# Around P82: a nanobody on the helices of AlkB

P82 is the residue to notice first at this site. It is a rigid, greasy proline on a target helix, with acidic E86 further along the same stretch. The target is a bacterial AlkB, an alpha-ketoglutarate-dependent dioxygenase, and the binder is a nanobody. Numbering simply runs along each chain, not by an antibody scheme.

Target: MSEPSTESPLSAANIHLWKSFYKHEVAVSYLGYFLQLPNLRQGEVQLFGKTYPTPRLEAFFGEAGLSYSYSNQRFNALPWCPILSEIRDAVEQTTQHSFNAVLVNLYRNGADSNGWHADNEAELGEDPVIASLSFGAARKFHLKTNTGNKTVKILLEHGDLLLMGSGVQREWKHCIPKSPKVTTPRINLTFRKIIIK

Starting nanobody: EVQLVESGGGLVQTGDSLRLSCAASGSISSRSAMAWFRQAPGKQRELVARVDYALETNYADFAKVRFTISRDTAKQTVYLQMSSLRPEDTAVYYCAVFQGRYLYWGQGTQVTVSS

Backbone model:
């Protein structure tokens, strides 16, 4: 079982990375499954008062009754499937955090992206812990502090697990920038704990 | 700690059927999945079929019509029924268990399909 890196700028920020958390054959098998997932939909985002399609496709899974708010729309969780339950179990055992929901993101190629943000929706509570698992094409993942005085750049590769621990969503923003040379897809699983009121 | 033993391979002719089986020894997780992969000479190892703990199945495109995966959870055994075999199906077939972060592999069983 791989250990996260310690004594690095990431560890000091409570950000932990397991390179090749899933080895190649497992990661390829899961990538193949998720690329065929029928629930992936392109959503909408508002920028400068206008509505645009999101630059990626998404699907939301979790415990019965959970919802995810997105562009002023609420989406109910699809039920866990066995593959997602297997993956959640492995992620929970390694990170020692529990998660009740996962957002599946498809970046079709390097034109797809995710702008600067924090995972700070109200349903995540005040200090969420986020686990992010990557399959397929490597993509750049950039973090900066809210003040901009610190920047971290990570290459998230096939099978990598990233844990953004307590404090990270409060103190940092992150993004997946466009990468024109990337021509193949990336699947990301973003595990969350949604607060039940 | 998980050991996988394949059986049922051999030399057959085009059009024949063949059934592979694989038993896991040792304790496997109640949420494990079992699978068959194959590797033809000079090629990468590729998934043939996967069956999860809820008995849901996933197949590679080449296998969807001609192959059937099944699982006996109590015996910790996975089967691959192969029909209408073609020379292109010649490969070493490997049993695998998805458990936690890892795949555990069997030793492989040779399937050879003659013209």
């Amino acid at each position: 079982m791989s250990e996260p890196s310690t004594e690095s700028p990431l560890s000091a920020a409570n950000i932990h990375l397991w390179k090749s958390f899933y080895k190649h054959e497992v990661a390829v098998s899961y990538l193949g499954y998720f690329l065929q997932l029928p629930n992936l939909r392109q959503g909408e985002v508002q920028l400068f008062g206008k509505t645009y399609p999101t630059p990626r496709l998404e699907a939301f899974f979790g415990e019965a009754g959970l919802s995810y708010s997105y562009s002023n729309q609420r989406f109910n969780a699809l039920p866990w499937c066995p593959i997602l339950s297997e993956i959640r179990d492995a992620v929970e055992q390694t990170t020692q955090h529990s998660f009740n929901a996962v957002l599946v993101n498809l970046y079709r190629n390097g034109a797809d992206s995710n702008g600067w943000h924090a995972d700070n929706e109200a349903e995540l509570g005040e200090d969420p812990v986020i686990a992010s698992l990557s399959f397929g094409a490597a993509r750049k993942f950039h973090l900066k502090t809210n003040t901009g005085n610190k920047t971290v750049k990570i290459l998230l590769e096939h099978g990598d697990l990233l844990l953004m621990g307590s404090g990270v969503q409060r103190e940092w923003k992150h993004c997946i920038p466009k990468s024109p040379k990337v021509t193949t897809p990336r699947i990301n699983l973003t595990f969350r704990k949604i607060i039940i009121k | 700690e998980v050991q996988l033993v394949e059986s049922g391979g051999g030399l057959v002719q085009t059009g024949d059927s063949l059934r592979l089986s694989c038993a896991a020894s040792g304790s496997i997780s109640s949420r494990s999945a079992m699978a068959w992969f194959r590797q033809a000479p000079g090629k990468q190892r590729e998934l043939v079929a996967r069956v999860d703990y809820a008995l849901e199945t996933n197949y590679a495109d080449f296998a969807k019509v001609r192959f059937t995966i099944s699982r006996d959870t109590a015996k910790q055994t996975v089967y691959l029924q192969m029909s209408s075999l073609r020379p292109e199906d010649t490969a070493v077939y490997y049993c695998a268990v998805f458990q936690g972060r890892y795949l555990y592999w069997g030793q492989g069983t040779q399937v050879t399909v003659s013209s």

In the starting model, three CDR2 residues of the binder, D52, Y53 and E56, lay against the target's P82. Beside them, R50 formed a salt bridge with E86, and R31 in CDR1 formed another with D89, despite sitting near the like-charged R88. CDR3 covered a second patch, where F98 and L103 met V26 and R101 reached F21 and Y22.

All the structures and binding effects described here were computed by a structure prediction model; none was measured at the bench. Each design altered the working design, and its changes were kept only if binding was predicted to improve.

## CDR2 over P82, and its neighbors

The first design combined D52N in CDR2 with Y102L in CDR3. D52 lay against the target's P82, while Y102 touched V26 lightly. Predicted affinity for the D52N/Y102L variant went down, so the working design stayed as it was. N52 made only light contact with P82, I83 and E86, and L102 had no lasting contact. Leucine lacks tyrosine's aromatic ring, which may have mattered, but the two effects cannot be separated.

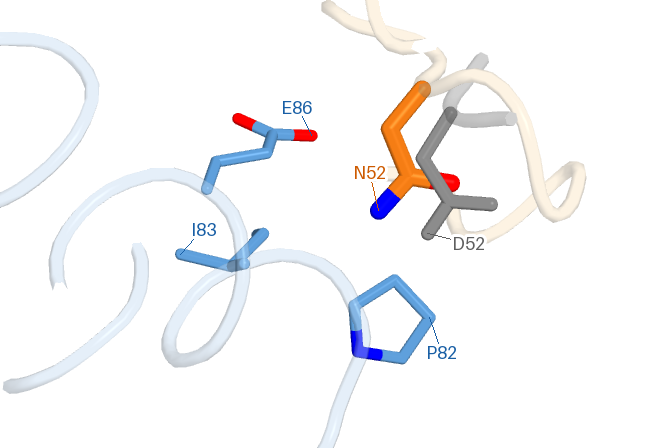
D52N in close-up, with the old side chain in gray, the new one in orange, and the target's P82, I83 and E86 in blue. Throughout, dashed lines are the polar contacts of just the one model drawn; the text counts only contacts that most of the models share.

Next came G100S in CDR3, where G100 lightly touched the target's Y22 and A90. The predicted change in binding for G100S was a large decrease, and G100 was retained. The model could not settle S100 into a reliable position. Glycine has no side chain, so even serine's small one may have been too much here.

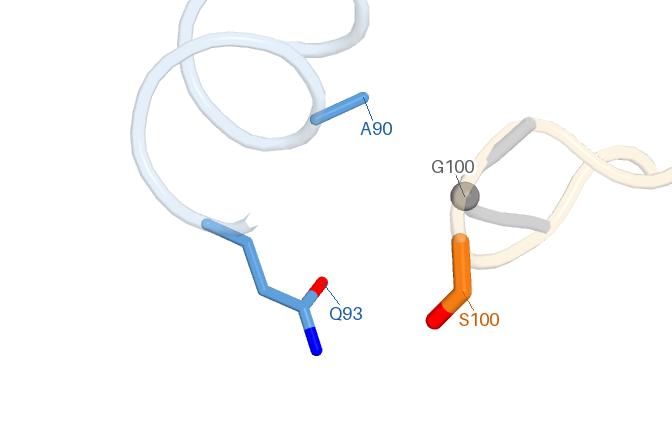
G100S in close-up, with the target's A90 and Q93.

S32A changed a CDR1 residue with no lasting contact of its own. With S32A, the binder was predicted to bind the target less avidly, and the change was dropped. A32 touched nothing either, though Y53 lost its contact with the target's E86. The contacts do not show why a change at 32 should have had that effect.

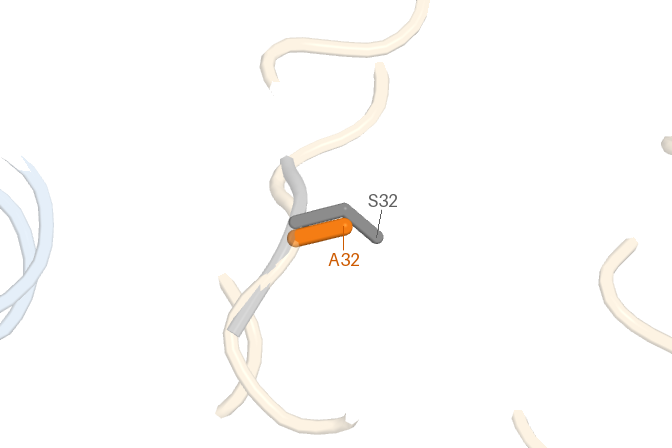
S32A in close-up, with no target residue near enough to be drawn.

R50M/D52N altered two CDR2 residues together. R50 held a salt bridge with the target's E86 and lay along I83; D52 rested on P82. Our model suggested that R50M/D52N strongly hinders recognition of the target, and the working design stood. Neither new residue was placed reliably. Methionine carries no charge to pair with E86, a likely contributor, although N52 changed at the same time.

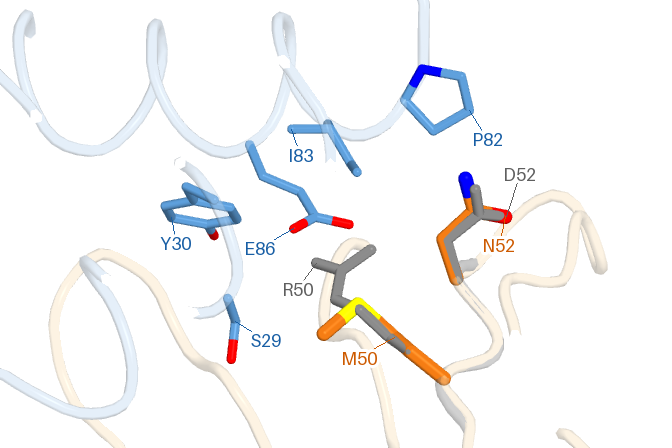
R50M/D52N laid onto the earlier design's pose, with the target's S29, Y30, P82, I83 and E86.

D52S then changed that CDR2 position by itself, again starting from an aspartate resting on the target's P82. In the presence of D52S, predicted binding to the target appeared enhanced, and S52 was carried forward. S52 touched P82 and E86 only lightly, but neighboring A54 now met P82, while R101 lost a hydrogen bond to S2. Removing a negative charge near acidic E86 may have helped. Asparagine would remove it too, but had been tried only alongside other changes.

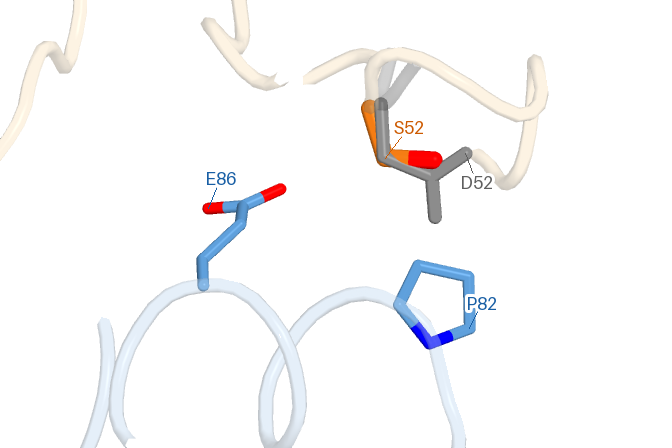
D52S in close-up, with the target's P82 and E86.

## CDR3 against F21, Y22 and V26

R101A shortened a long CDR3 side chain that lay against the target's F21 and Y22 and hydrogen-bonded to the backbone of F21. Predicted affinity for the R101A variant went down, so R101 stayed. A101 kept contact with F21, and its backbone gained a hydrogen bond to Q93, but Y22 was lost and F98 no longer met S29. Alanine's small side chain probably could not make up for arginine's reach.

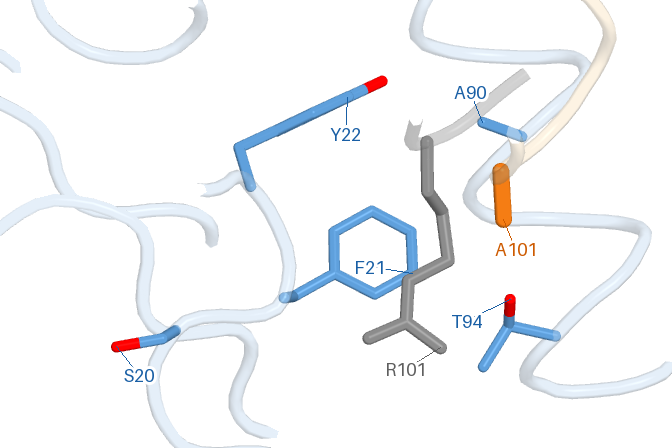
R101A in close-up, with the target's S20, F21, Y22, A90 and T94.

L103I exchanged one greasy CDR3 residue for another of equal size; L103 lay against the target's E25 and V26. The predicted change in binding for L103I was none, and L103 was kept. I103 held on to V26 but let go of E25. The similarity of the two side chains probably accounts for the even result.

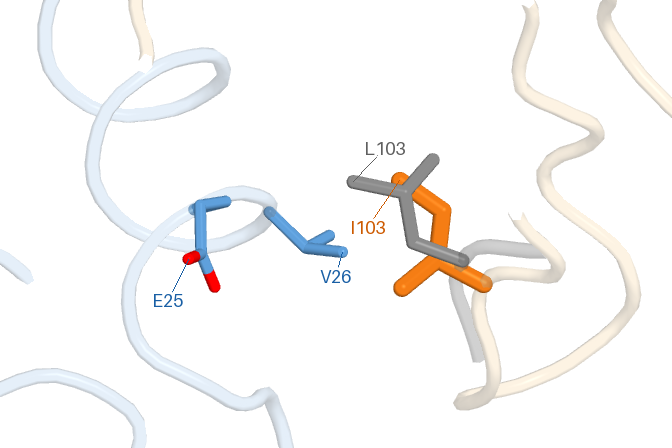
L103I in close-up, with the target's E25 and V26.

S52N/F98R paired a CDR2 change with a CDR3 one. S52 lightly touched the target's P82 and E86, and F98 lay against V26 and S29. With S52N/F98R, the binder was predicted to bind the target far less avidly, and neither change was kept. The model gave no dependable placement for either residue. A charged arginine is a poor replacement for an aromatic ring beside V26, though the part played by N52 remains unknown.

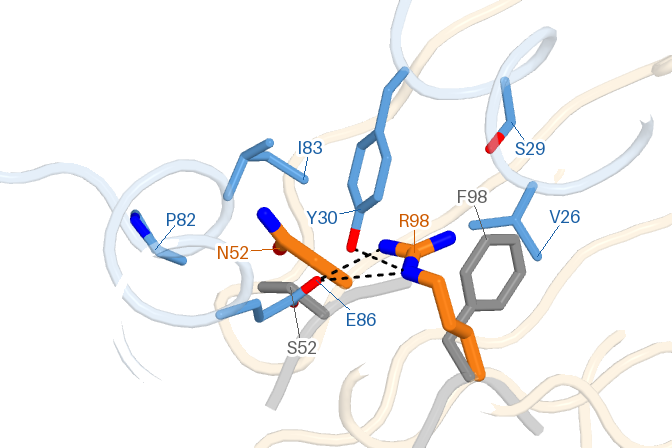
F98R/S52N in close-up, with the target's V26, S29, Y30, P82, I83 and E86.

## Charges and bulk along the helices

R50V returned to the CDR2 arginine that paired with the target's E86 and lay along I83. Our model suggested that R50V strongly hinders recognition of the target, and R50 remained. V50 was not confidently positioned. Valine might suit I83, but it is short and uncharged, so the salt bridge with E86 could not form, which probably explains much of the loss.

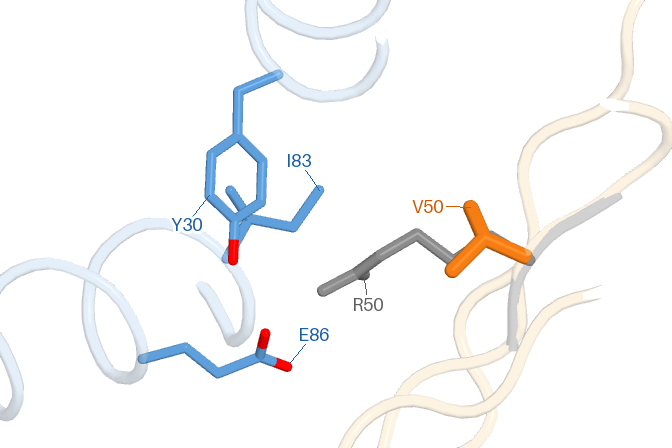
R50V laid onto the earlier design's pose, with the target's Y30, I83 and E86.

E56V altered another CDR2 residue resting on the target's P82. In the presence of E56V, predicted binding to the target appeared greatly diminished, and E56 was kept. V56 still met P82, but only lightly. Valine's shorter side chain may explain the weaker contact, though that alone hardly accounts for so large a drop.

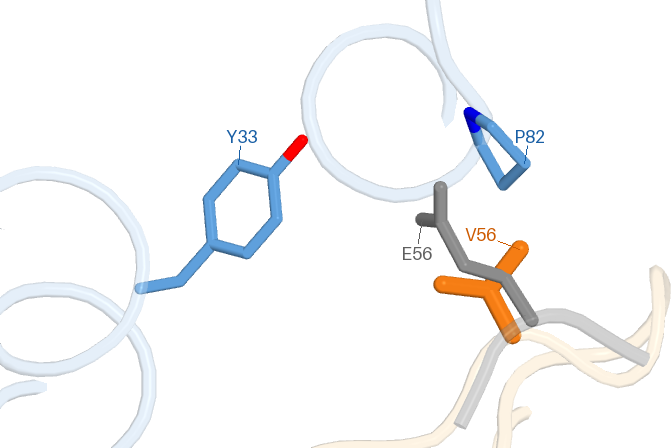
E56V in close-up, with the target's Y33 and P82.

R31N/G100W joined a CDR1 change to a CDR3 one. R31 formed the salt bridge with the target's D89, close to R88, while G100 lightly touched Y22 and A90. Predicted affinity for the R31N/G100W variant went down sharply, leaving the working design in place. N31 still lay against D89, and W100 met D89 and Q93, yet Y53 lost P82 and E86, and A54 lost P82. Tryptophan's bulk may have disturbed the fit, but asparagine also gave up the charge, and this design cannot apportion the blame.

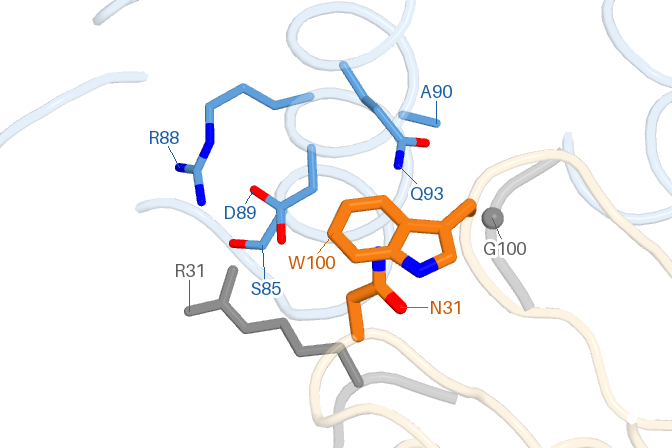
R31N/G100W in close-up, with the target's S85, R88, D89, A90 and Q93.

A33F placed a large aromatic residue in CDR1, where A33 had lightly touched the target's E86. The predicted change in binding for A33F was a large decrease, and A33 was retained. F33 had no reliable placement. The likeliest reason is size: phenylalanine is far bulkier than alanine.

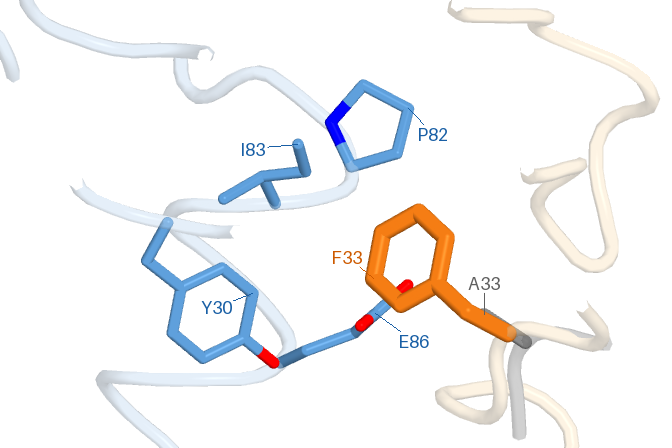
A33F laid onto the earlier design's pose, with the target's Y30, P82, I83 and E86.

R31Q changed the CDR1 arginine on its own, replacing the partner of the target's D89 with a neutral residue. With R31Q, the binder was predicted to bind the target far less avidly, so R31 stayed. Q31 only brushed E86. Glutamine is polar but uncharged, and the lost salt bridge with D89 probably outweighed any relief from moving a positive charge away from R88.

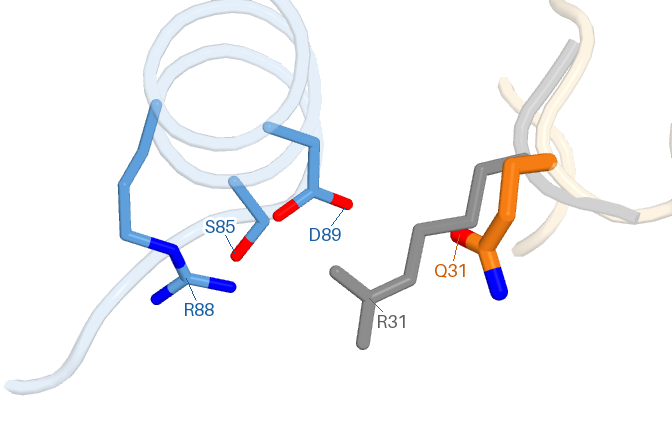
R31Q in close-up, with the target's S85, R88 and D89.

F98E put an acid in CDR3 where F98 had lain against the target's V26 and S29. Our model suggested that F98E strongly hinders recognition of the target, and F98 was kept. E98 could not be placed with confidence. A negative charge is poorly suited to greasy V26, which probably counted against it.

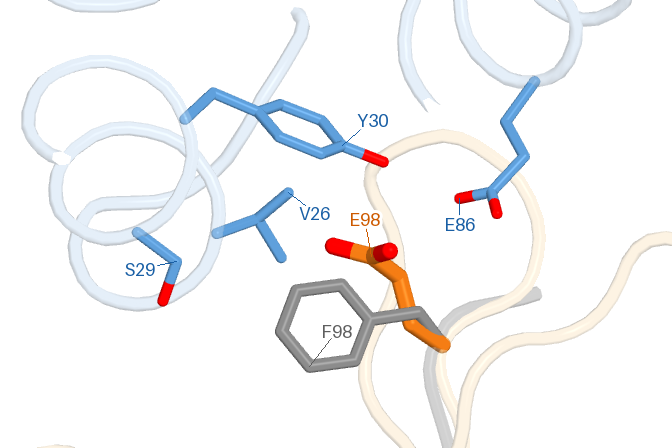
F98E laid onto the earlier design's pose, with the target's V26, S29, Y30 and E86.

## From Y22 to A90, and back to P82

R101L replaced the CDR3 arginine that met the target's F21 and Y22 and hydrogen-bonded to the F21 backbone. In the presence of R101L, predicted binding to the target appeared greatly diminished, and R101 stayed. L101 still lay against F21 but lost Y22. Its greasy side chain cannot hydrogen-bond, a plausible part of the loss, but the contacts do not show why leucine fared worse than alanine had.

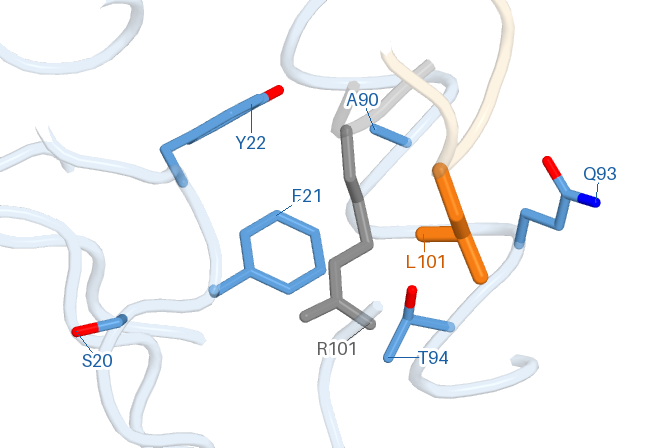
R101L in close-up, with the target's S20, F21, Y22, A90, Q93 and T94.

Y53F/R101Y changed CDR2 and CDR3 together. Y53 lay against the target's P82 and E86, and R101 made its usual contacts with F21 and Y22. Predicted affinity for the Y53F/R101Y variant went down sharply, and both changes were dropped. Neither new residue was positioned reliably. F53 lost a hydroxyl and Y101 lost a positive charge, but nothing here shows which mattered more.

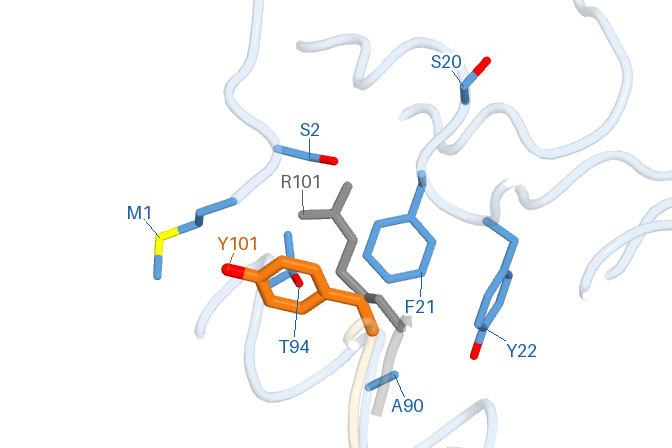
R101Y in close-up, with the target's M1, S2, S20, F21, Y22, A90 and T94.

R101A/L103I brought together two CDR3 changes already seen singly. R101 met the target's F21 and Y22, and L103 met E25 and V26. The predicted change in binding for R101A/L103I was an increase, and both changes entered the working design. A101 now lay against A90, with its backbone hydrogen-bonded to Q93, while I103 met Y22 and V26. Q44 also gained a hydrogen bond to H24 and Y53 a contact with S85, though F98 lost S29. The smaller residue at 101 may have left room for I103 to meet Y22; neither change had helped alone.

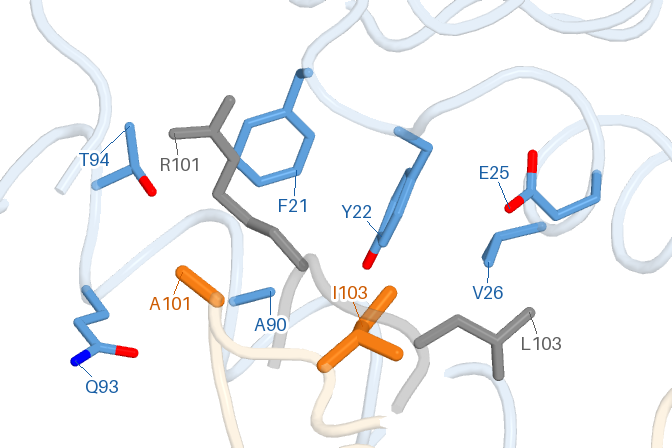
R101A/L103I in close-up, with the target's F21, Y22, E25, V26, A90, Q93 and T94.

Y53S/N58I altered two CDR2 residues. Y53 lay against the target's P82, S85 and E86, and N58 against Y33. With Y53S/N58I, the binder was predicted to bind the target far less avidly, and the working design was unchanged. Neither S53 nor I58 settled into a dependable position. Serine lacks the aromatic ring that covered P82, a likely cost, but I58 may have contributed as well.

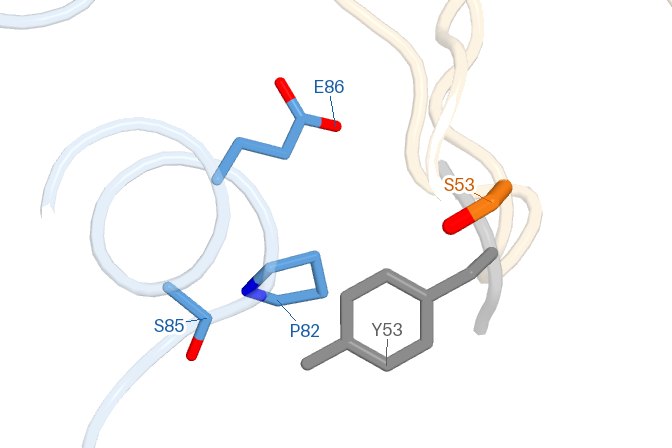
Y53S in close-up, with the target's P82, S85 and E86.

## The complex as a whole

The best design of the run carried D52S, R101A and L103I, and was predicted to bind far better than the starting nanobody.

Final nanobody: EVQLVESGGGLVQTGDSLRLSCAASGSISSRSAMAWFRQAPGKQRELVARVSYALETNYADFAKVRFTISRDTAKQTVYLQMSSLRPEDTAVYYCAVFQGAYIYWGQGTQVTVSS

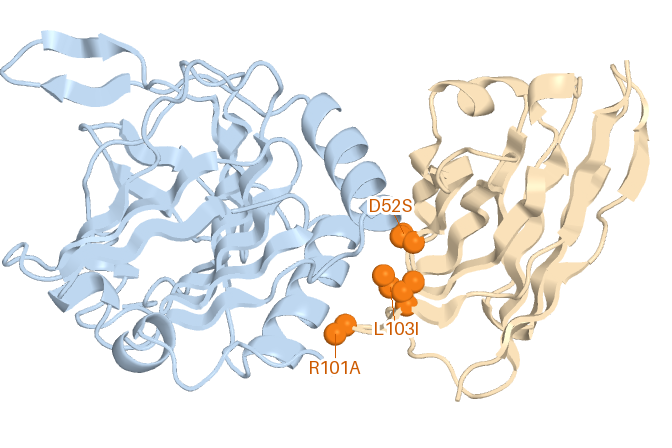
The whole final complex, with the target in pale blue, the binder in pale orange, and the side chains that differ from the start as orange spheres.

## What this site wants from a binder

The predictions favor a positive charge at binder positions 31 and 50, facing the target's D89 and E86. Neutral residues at either position went with large predicted losses, and both Q31 and V50 did so alone.

Over P82, they favor keeping E56 and a small, uncharged serine at 52. Asparagine at 52 appeared only in losing combinations, so its own effect is unknown. An aromatic tyrosine at 53 looks sensible, but its replacements were never tested alone; the same is true of N58.

In CDR3, an aromatic residue at 98 suits V26, and a charge there is best avoided: glutamate failed alone, arginine only in company. Glycine at 100 and alanine at 33 seem to be places to avoid added bulk. Position 101 depends on its partner: alanine was predicted to help only with isoleucine at 103, so the two are best chosen together.